# Substitutions in a minibinder against a DUF4347 protein

The target is a DUF4347 domain-containing protein from Bacteroidota.

Target sequence: MKTKSNQKKLMSSLLFFCMVFSISWAQTDEVVVIDSEYTQKSIVLEQLPQSTTVIEVGHSENPWKTVRHFLEDNTTVKTIHLFADTSNNALQLGGIAYDSERIDQEFELSMLEGVYQGTNIQLLVYDCNLGSNADGLALIKQISAMSYFNIATATNCTSVFDSNFSFDYKTMNQPISSSIFK

Starting binder sequence: GEFFMEFFVKLPSGSKLMVIMTERFLFIKVLTPDLERDVVTIPASDVDESIVEEAEKIIYALAKSKGASKPSEEDLEELKELLRIYVEYLKQ

In silico complex, binder last:
Amino acid sequence: MKTKSNQKKLMSSLLFFCMVFSISWAQTDEVVVIDSEYTQKSIVLEQLPQSTTVIEVGHSENPWKTVRHFLEDNTTVKTIHLFADTSNNALQLGGIAYDSERIDQEFELSMLEGVYQGTNIQLLVYDCNLGSNADGLALIKQISAMSYFNIATATNCTSVFDSNFSFDYKTMNQPISSSIFK
Amino acid sequence: GEFFMEFFVKLPSGSKLMVIMTERFLFIKVLTPDLERDVVTIPASDVDESIVEEAEKIIYALAKSKGASKPSEEDLEELKELLRIYVEYLKQ
């Protein structure tokens, strides 16, 4: 009898056992990625729906590597909600100021594309600065081209917490989710 | 913790050639200054010694598809040496 058949039988029993233990922790289709130094971090964490999966990124690891590892372990995720401080031409993430030059050097973004090969993963950037100017939109397009994420942001907002906040700019012709705050 | 090698060069046309070699895949990408891209990904299990010469053909096809120049002969030879190391690693 081939070991492959025994492995399938054992894996089926193990999968059933794991599914029972993980039923209440079931597949997640979205994740929040928040920079550890984000100025509005406490406000975001207070307002997130209960049981929202949150990854806090700090200085100890490349933030895109952290995102890649999470997506490899959580294959049902389709939406990333990103919270980080910005300027008109840079994204502050994981202790790194990601302007155009720094994005161009970030091979972990290309590792993301290599792993997912055109899957429809959305990156929703909760920010009122980048989408309000040409340099910020160019940065968003560059990150999208490097990672192949469908990236969305707002072009005209005062606060990401407003009830009328919406993602009115996206880099690809694919549907995107609404704000996690509703 | 992960094995990988990378080869990133700017082509004379201004486009970027990006090659990433990992335990799971070989990734070859051309990205233009206008952010147009073309990509080939090859599972590591499909990589053998023929990749040293096949990668040149792939890069020329990707560059042609995006109107980019070819890499310099020097850059191409450096990449081929990295690919030889990669193939030897995958045999282990």

All structures and outcomes here are computed rather than measured, so every effect on binding is a prediction.

## Phe4 to Ile and Ile20 to Phe

As a result of changing binder Phe4 to Ile and Ile20 to Phe, predicted affinity rises sharply over the starting design. On the first strand, Phe4 only grazes target Phe107, whereas Ile4 rests against target Met111. On the second, Phe20 keeps the isoleucine's contacts with target Ser110 and Met111 and also reaches Phe107. Elsewhere, binder Arg24 meets target Glu72, while binder Met18 and Thr22 leave target Met146 and Met111, respectively.

The pair probably fits this hydrophobic patch better, though neither substitution can be credited alone. Both are carried forward.

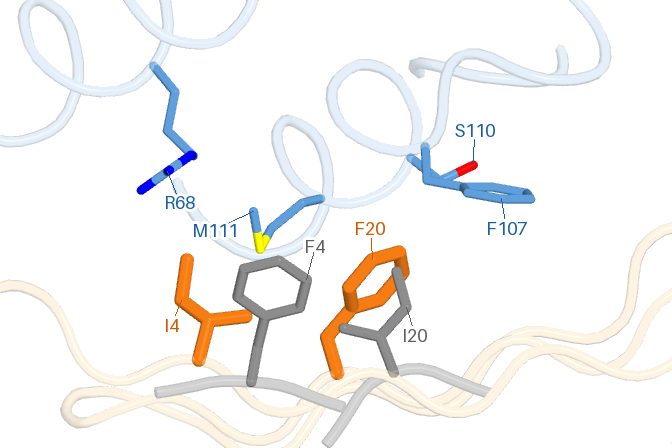
Phe4 to Ile and Ile20 to Phe near target Arg68, Phe107, Ser110 and Met111, with old side chains gray, new ones orange and target residues blue. Only one of the repeated predictions is pictured each time, with dashes for its possible hydrogen bonds; the text goes by what most predictions agree on, which may be fewer bonds.

## Arg24 to Ser and Lys29 to Asn

The mutant combining Arg24 to Ser with Lys29 to Asn is modelled as a severely compromised binder. In the best design so far, loop residue Arg24 touches target Glu72, while Lys29, on the third strand, forms a salt bridge with target Glu113 and hydrogen bonds to the backbone of Ala145 and Met146. The mutant cannot be placed reliably on the target. Short, neutral side chains presumably cannot replace these interactions, but either substitution could be responsible.

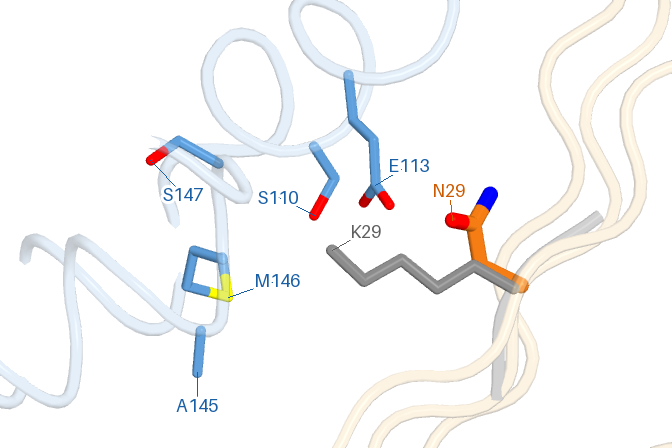
Lys29 to Asn, overlaid on the earlier design's pose, near target Ser110, Glu113, Ala145 and Met146.

## Phe27 to Tyr

Phe27 to Tyr leaves the binder much weaker in the prediction. On the third strand, Phe27 lies against target Glu113 and Gly114. Tyrosine keeps only Gly114, and neighboring binder Phe25 loses target Met111 and Val115. There may be too little room for the added hydroxyl.

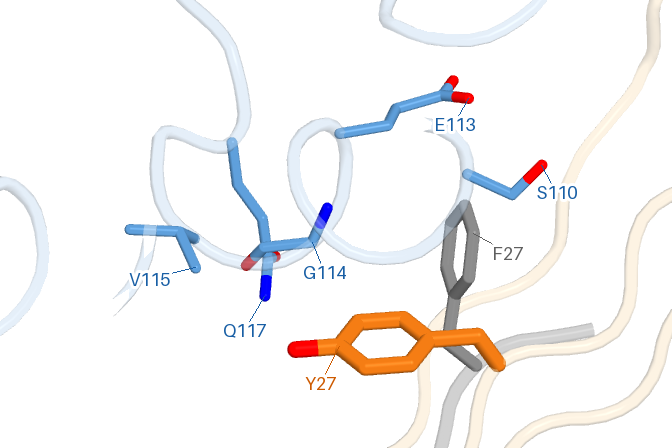
Phe27 to Tyr near target Ser110, Glu113, Gly114 and Val115.

## Leu35 to Phe

With Leu35 changed to Phe, computed affinity decreases. Either side chain reaches from the fourth strand to target Gln142 and Ala145, so the contacts do not explain the loss.

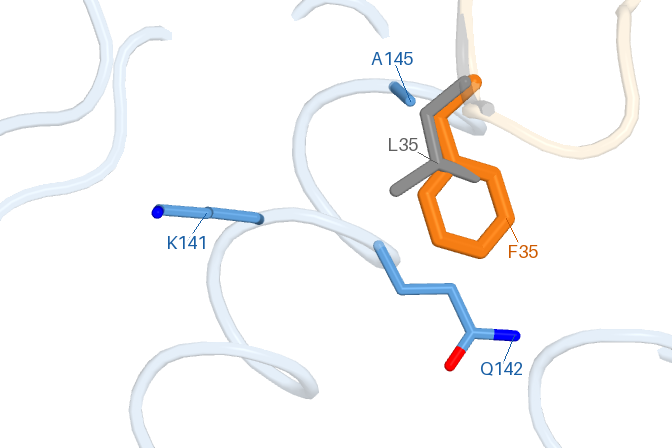
Leu35 to Phe beside target Lys141, Gln142 and Ala145.

## Lys16 to Gly

The Lys16 to Gly mutant is predicted to be a far poorer binder. The salt bridge from this second-strand position to target Asp104 disappears, as does the contact of binder Arg24 with target Glu72. The missing charge need not be the cause, because glycine also makes the backbone flexible and may loosen the strand.

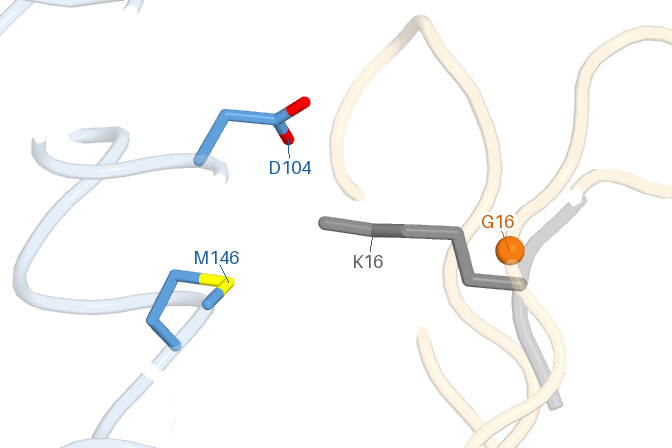
Lys16 to Gly with target Asp104 and Met146.

## Phe25 to Gly

Phe25 to Gly leaves a binder that is expected to be much weaker. The third-strand ring covers target Met111, Gly114 and Val115, whereas glycine makes no lasting contact. Binder Phe27 also loses target Glu113. The likely costs are less buried hydrophobic surface and a less stable strand.

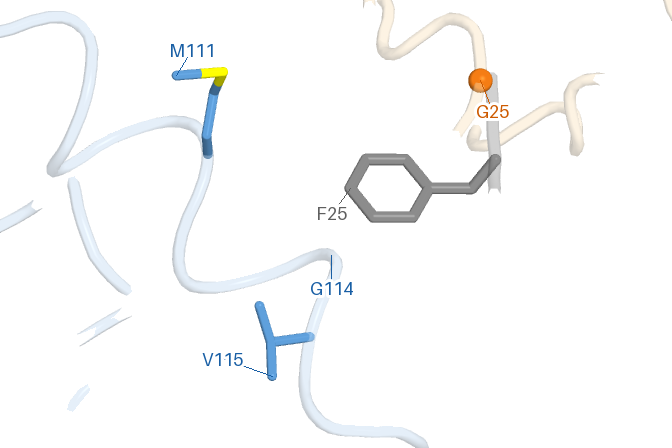
Phe25 to Gly opposite target Met111, Gly114 and Val115.

## Phe25 to Tyr

As a result of changing Phe25 to Tyr, predicted affinity falls, though less steeply than with glycine. Tyrosine stays on target Gly114 but gives up Met111 and Val115. An aromatic ring alone thus seems insufficient, perhaps because a polar hydroxyl sits poorly beside these nonpolar side chains.

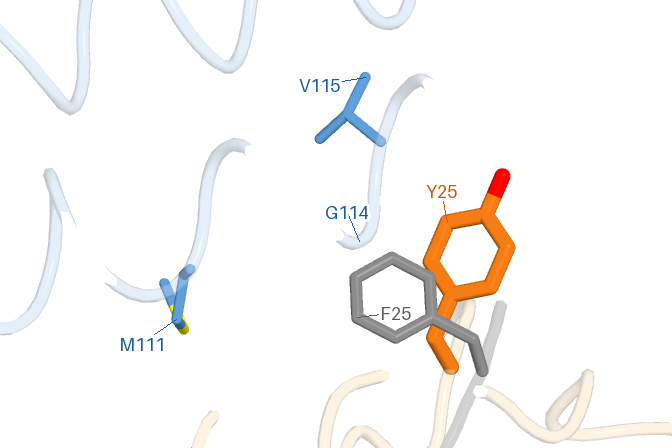
Phe25 to Tyr opposite target Met111, Gly114 and Val115.

## Ile4 to Leu

The Ile4 to Leu mutant behaves in the model as a greatly weakened binder. Both isomers touch target Met111, but with leucine, binder Phe25 loses target Met111 and Val115. Isoleucine branches closer to the backbone, a shape that favors strands and may support the surrounding hydrophobic cluster.

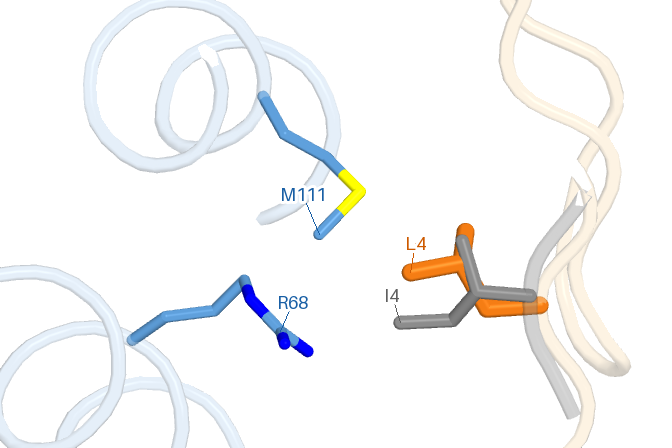
Ile4 to Leu near target Arg68 and Met111.

## Phe27 to Leu

Phe27 to Leu makes the binder much stronger in the prediction. Leucine retains target Glu113 and trades Gly114 for Met111. Taken with the tyrosine result, this suggests that a smaller side chain fits more comfortably against the target helix. Leu27 joins Ile4 and Phe20 in the best design so far.

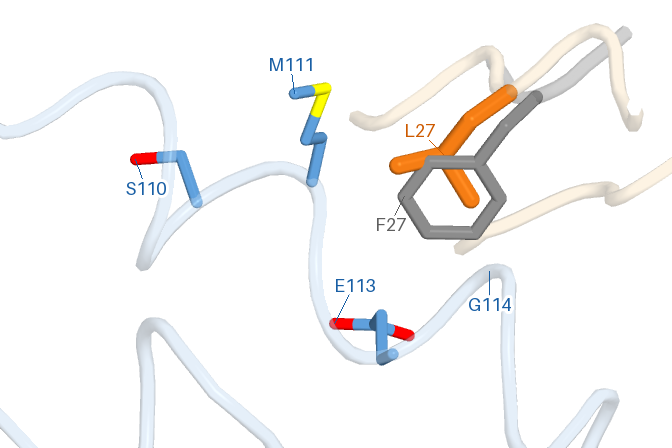
Phe27 to Leu with target Ser110, Met111, Glu113 and Gly114.

## Phe8 to Ile

With Phe8 changed to Ile, computed affinity holds. Both side chains meet target Phe107 from the first strand, and binder Lys16 gains a hydrogen bond to the backbone of target Asp104. Hydrophobic contact here apparently needs no ring. With no clear gain, Phe8 stays.

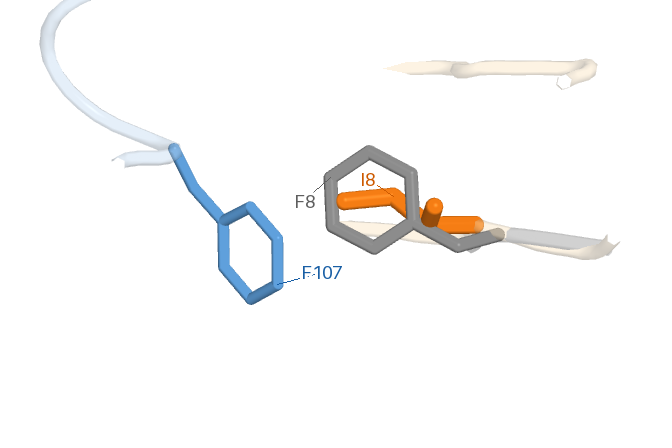
Phe8 to Ile beside target Phe107.

## Leu35 to Met and Arg37 to Pro

The mutant carrying Leu35 to Met and Arg37 to Pro is modelled as a much poorer binder. In the best design so far, Leu35 contacts target Lys141, Gln142 and Ala145, of which methionine keeps only Gln142. Proline still touches target Tyr148 but lacks the arginine's salt bridge to Glu113. The binder shifts, separating its Leu27 from target Met111 and breaking the hydrogen bond from its Lys29 to the backbone of target Ser110.

Proline has no backbone amide hydrogen and may distort the fourth strand, although its effect cannot be separated from the methionine's.

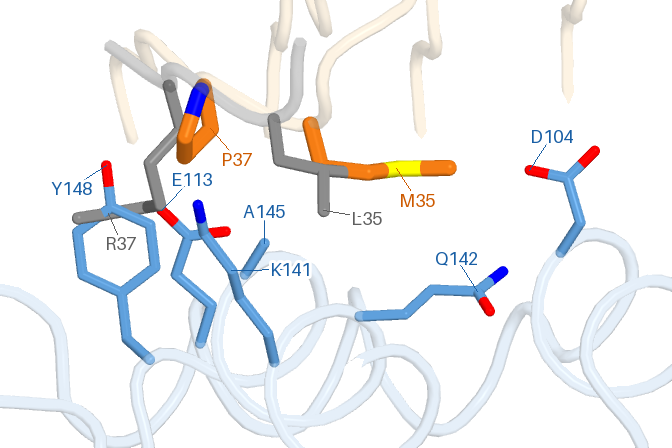
Leu35 to Met and Arg37 to Pro near target Glu113, Lys141, Gln142, Ala145 and Tyr148.

## Lys16 to Asn

Lys16 to Asn leaves an about equally good binder by prediction. The salt bridge to target Asp104 is lost, and asparagine finds no stable partner. The bridge therefore looks dispensable, which favors backbone flexibility as the explanation for the glycine result. Lys16 is retained.

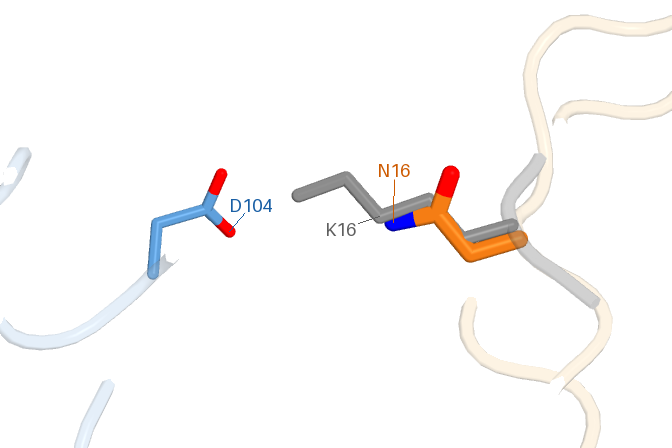
Lys16 to Asn beside target Asp104.

## Leu27 to His

After the change of Leu27 to His, predicted affinity is essentially unchanged. Histidine keeps target Glu113 and touches Gly114 in place of Met111, just as phenylalanine does. Modest size may therefore matter more here than the Met111 contact. Leu27 stays.

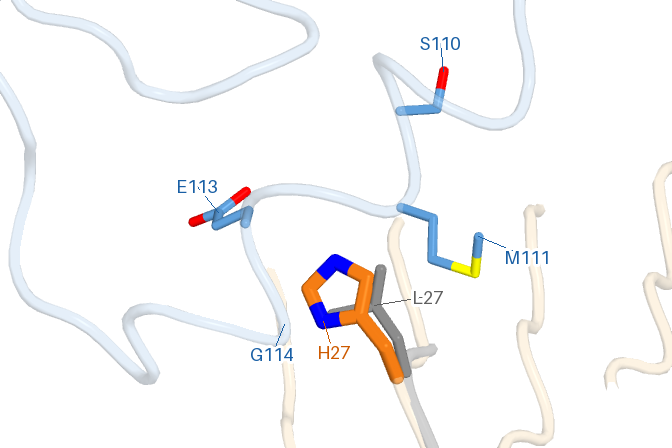
Leu27 to His with target Ser110, Met111, Glu113 and Gly114.

## Met18 to Asp

The Met18 to Asp mutant is computed to be a badly compromised binder. Either residue merely brushes target Ser110 from the second strand, yet the binder moves: its Glu2 loses a hydrogen bond to target His69, and its Phe8 parts from target Phe107. A negative charge may be costly beside the hydrophobic patch, and aspartate also suits strands poorly.

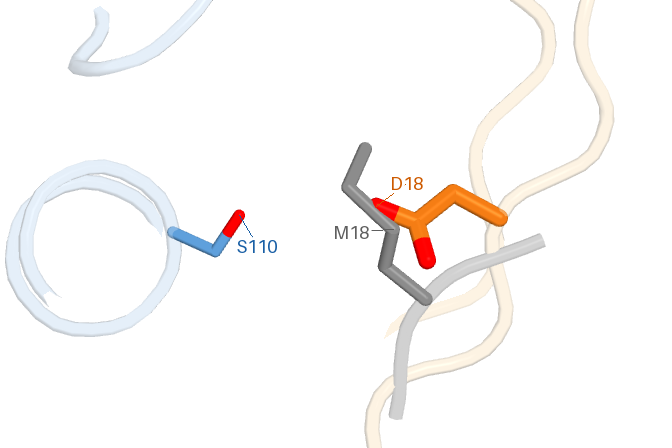
Met18 to Asp near target Ser110.

## Val39 to Ser

Val39 to Ser leaves the binder stronger in the prediction. On the fourth strand, valine simply leans against target Glu113, whereas serine hydrogen bonds to it. Binder Lys29 also settles against Glu113, binder Leu31 reaches target Ala145, and binder Arg37 hydrogen bonds to that alanine's backbone, although binder Phe20 loses target Phe107. A small hydroxyl-bearing side chain probably suits the charged glutamate better than a nonpolar one. Ser39 is kept.

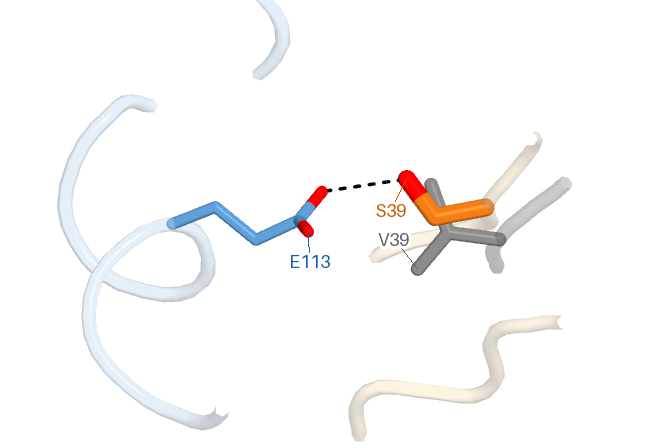
Val39 to Ser beside target Glu113.

## Phe4 to Ile, Ile20 to Phe, Phe27 to Leu and Val39 to Ser together

The best design overall carries these four substitutions. Its interface is modelled with confidence, and it is predicted to bind far better than the starting design.

Final binder sequence: GEFIMEFFVKLPSGSKLMVFMTERFLLIKVLTPDLERDSVTIPASDVDESIVEEAEKIIYALAKSKGASKPSEEDLEELKELLRIYVEYLKQ

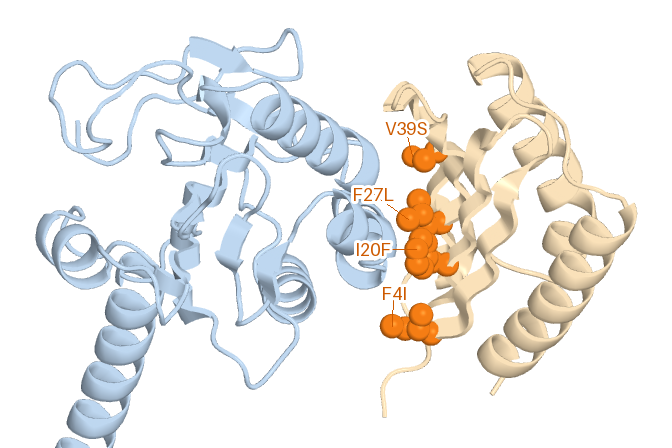
The final complex, with the target pale blue, the binder pale orange and side chains that differ from the start as orange spheres.

## What this target wants from a binder

The predictions favor closely fitted hydrophobic side chains over the target's helical surface from Phe107 to Val115. The binder supplies Ile4 with Phe20, phenylalanine at position 25, and phenylalanine or isoleucine at 8. Position 27 does best with a medium-sized residue, either leucine or histidine.

Around target Glu113 and the backbone of Ala145 and Met146, they favor polar partners: binder Ser39 and probably the long, positive Lys29 and Arg37, although neither of those is tested alone. Nearby, binder position 35 prefers leucine to phenylalanine, while the salt bridge to target Asp104 appears optional.

In the binder, the predictions argue against tyrosine at 25 or 27, glycine at 16 or 25, aspartate at 18, leucine at 4 and possibly proline at 37. Several of these substitutions disturb contacts made by other residues, so a favored side chain appears to be one that suits both the target surface and the binder's own sheet.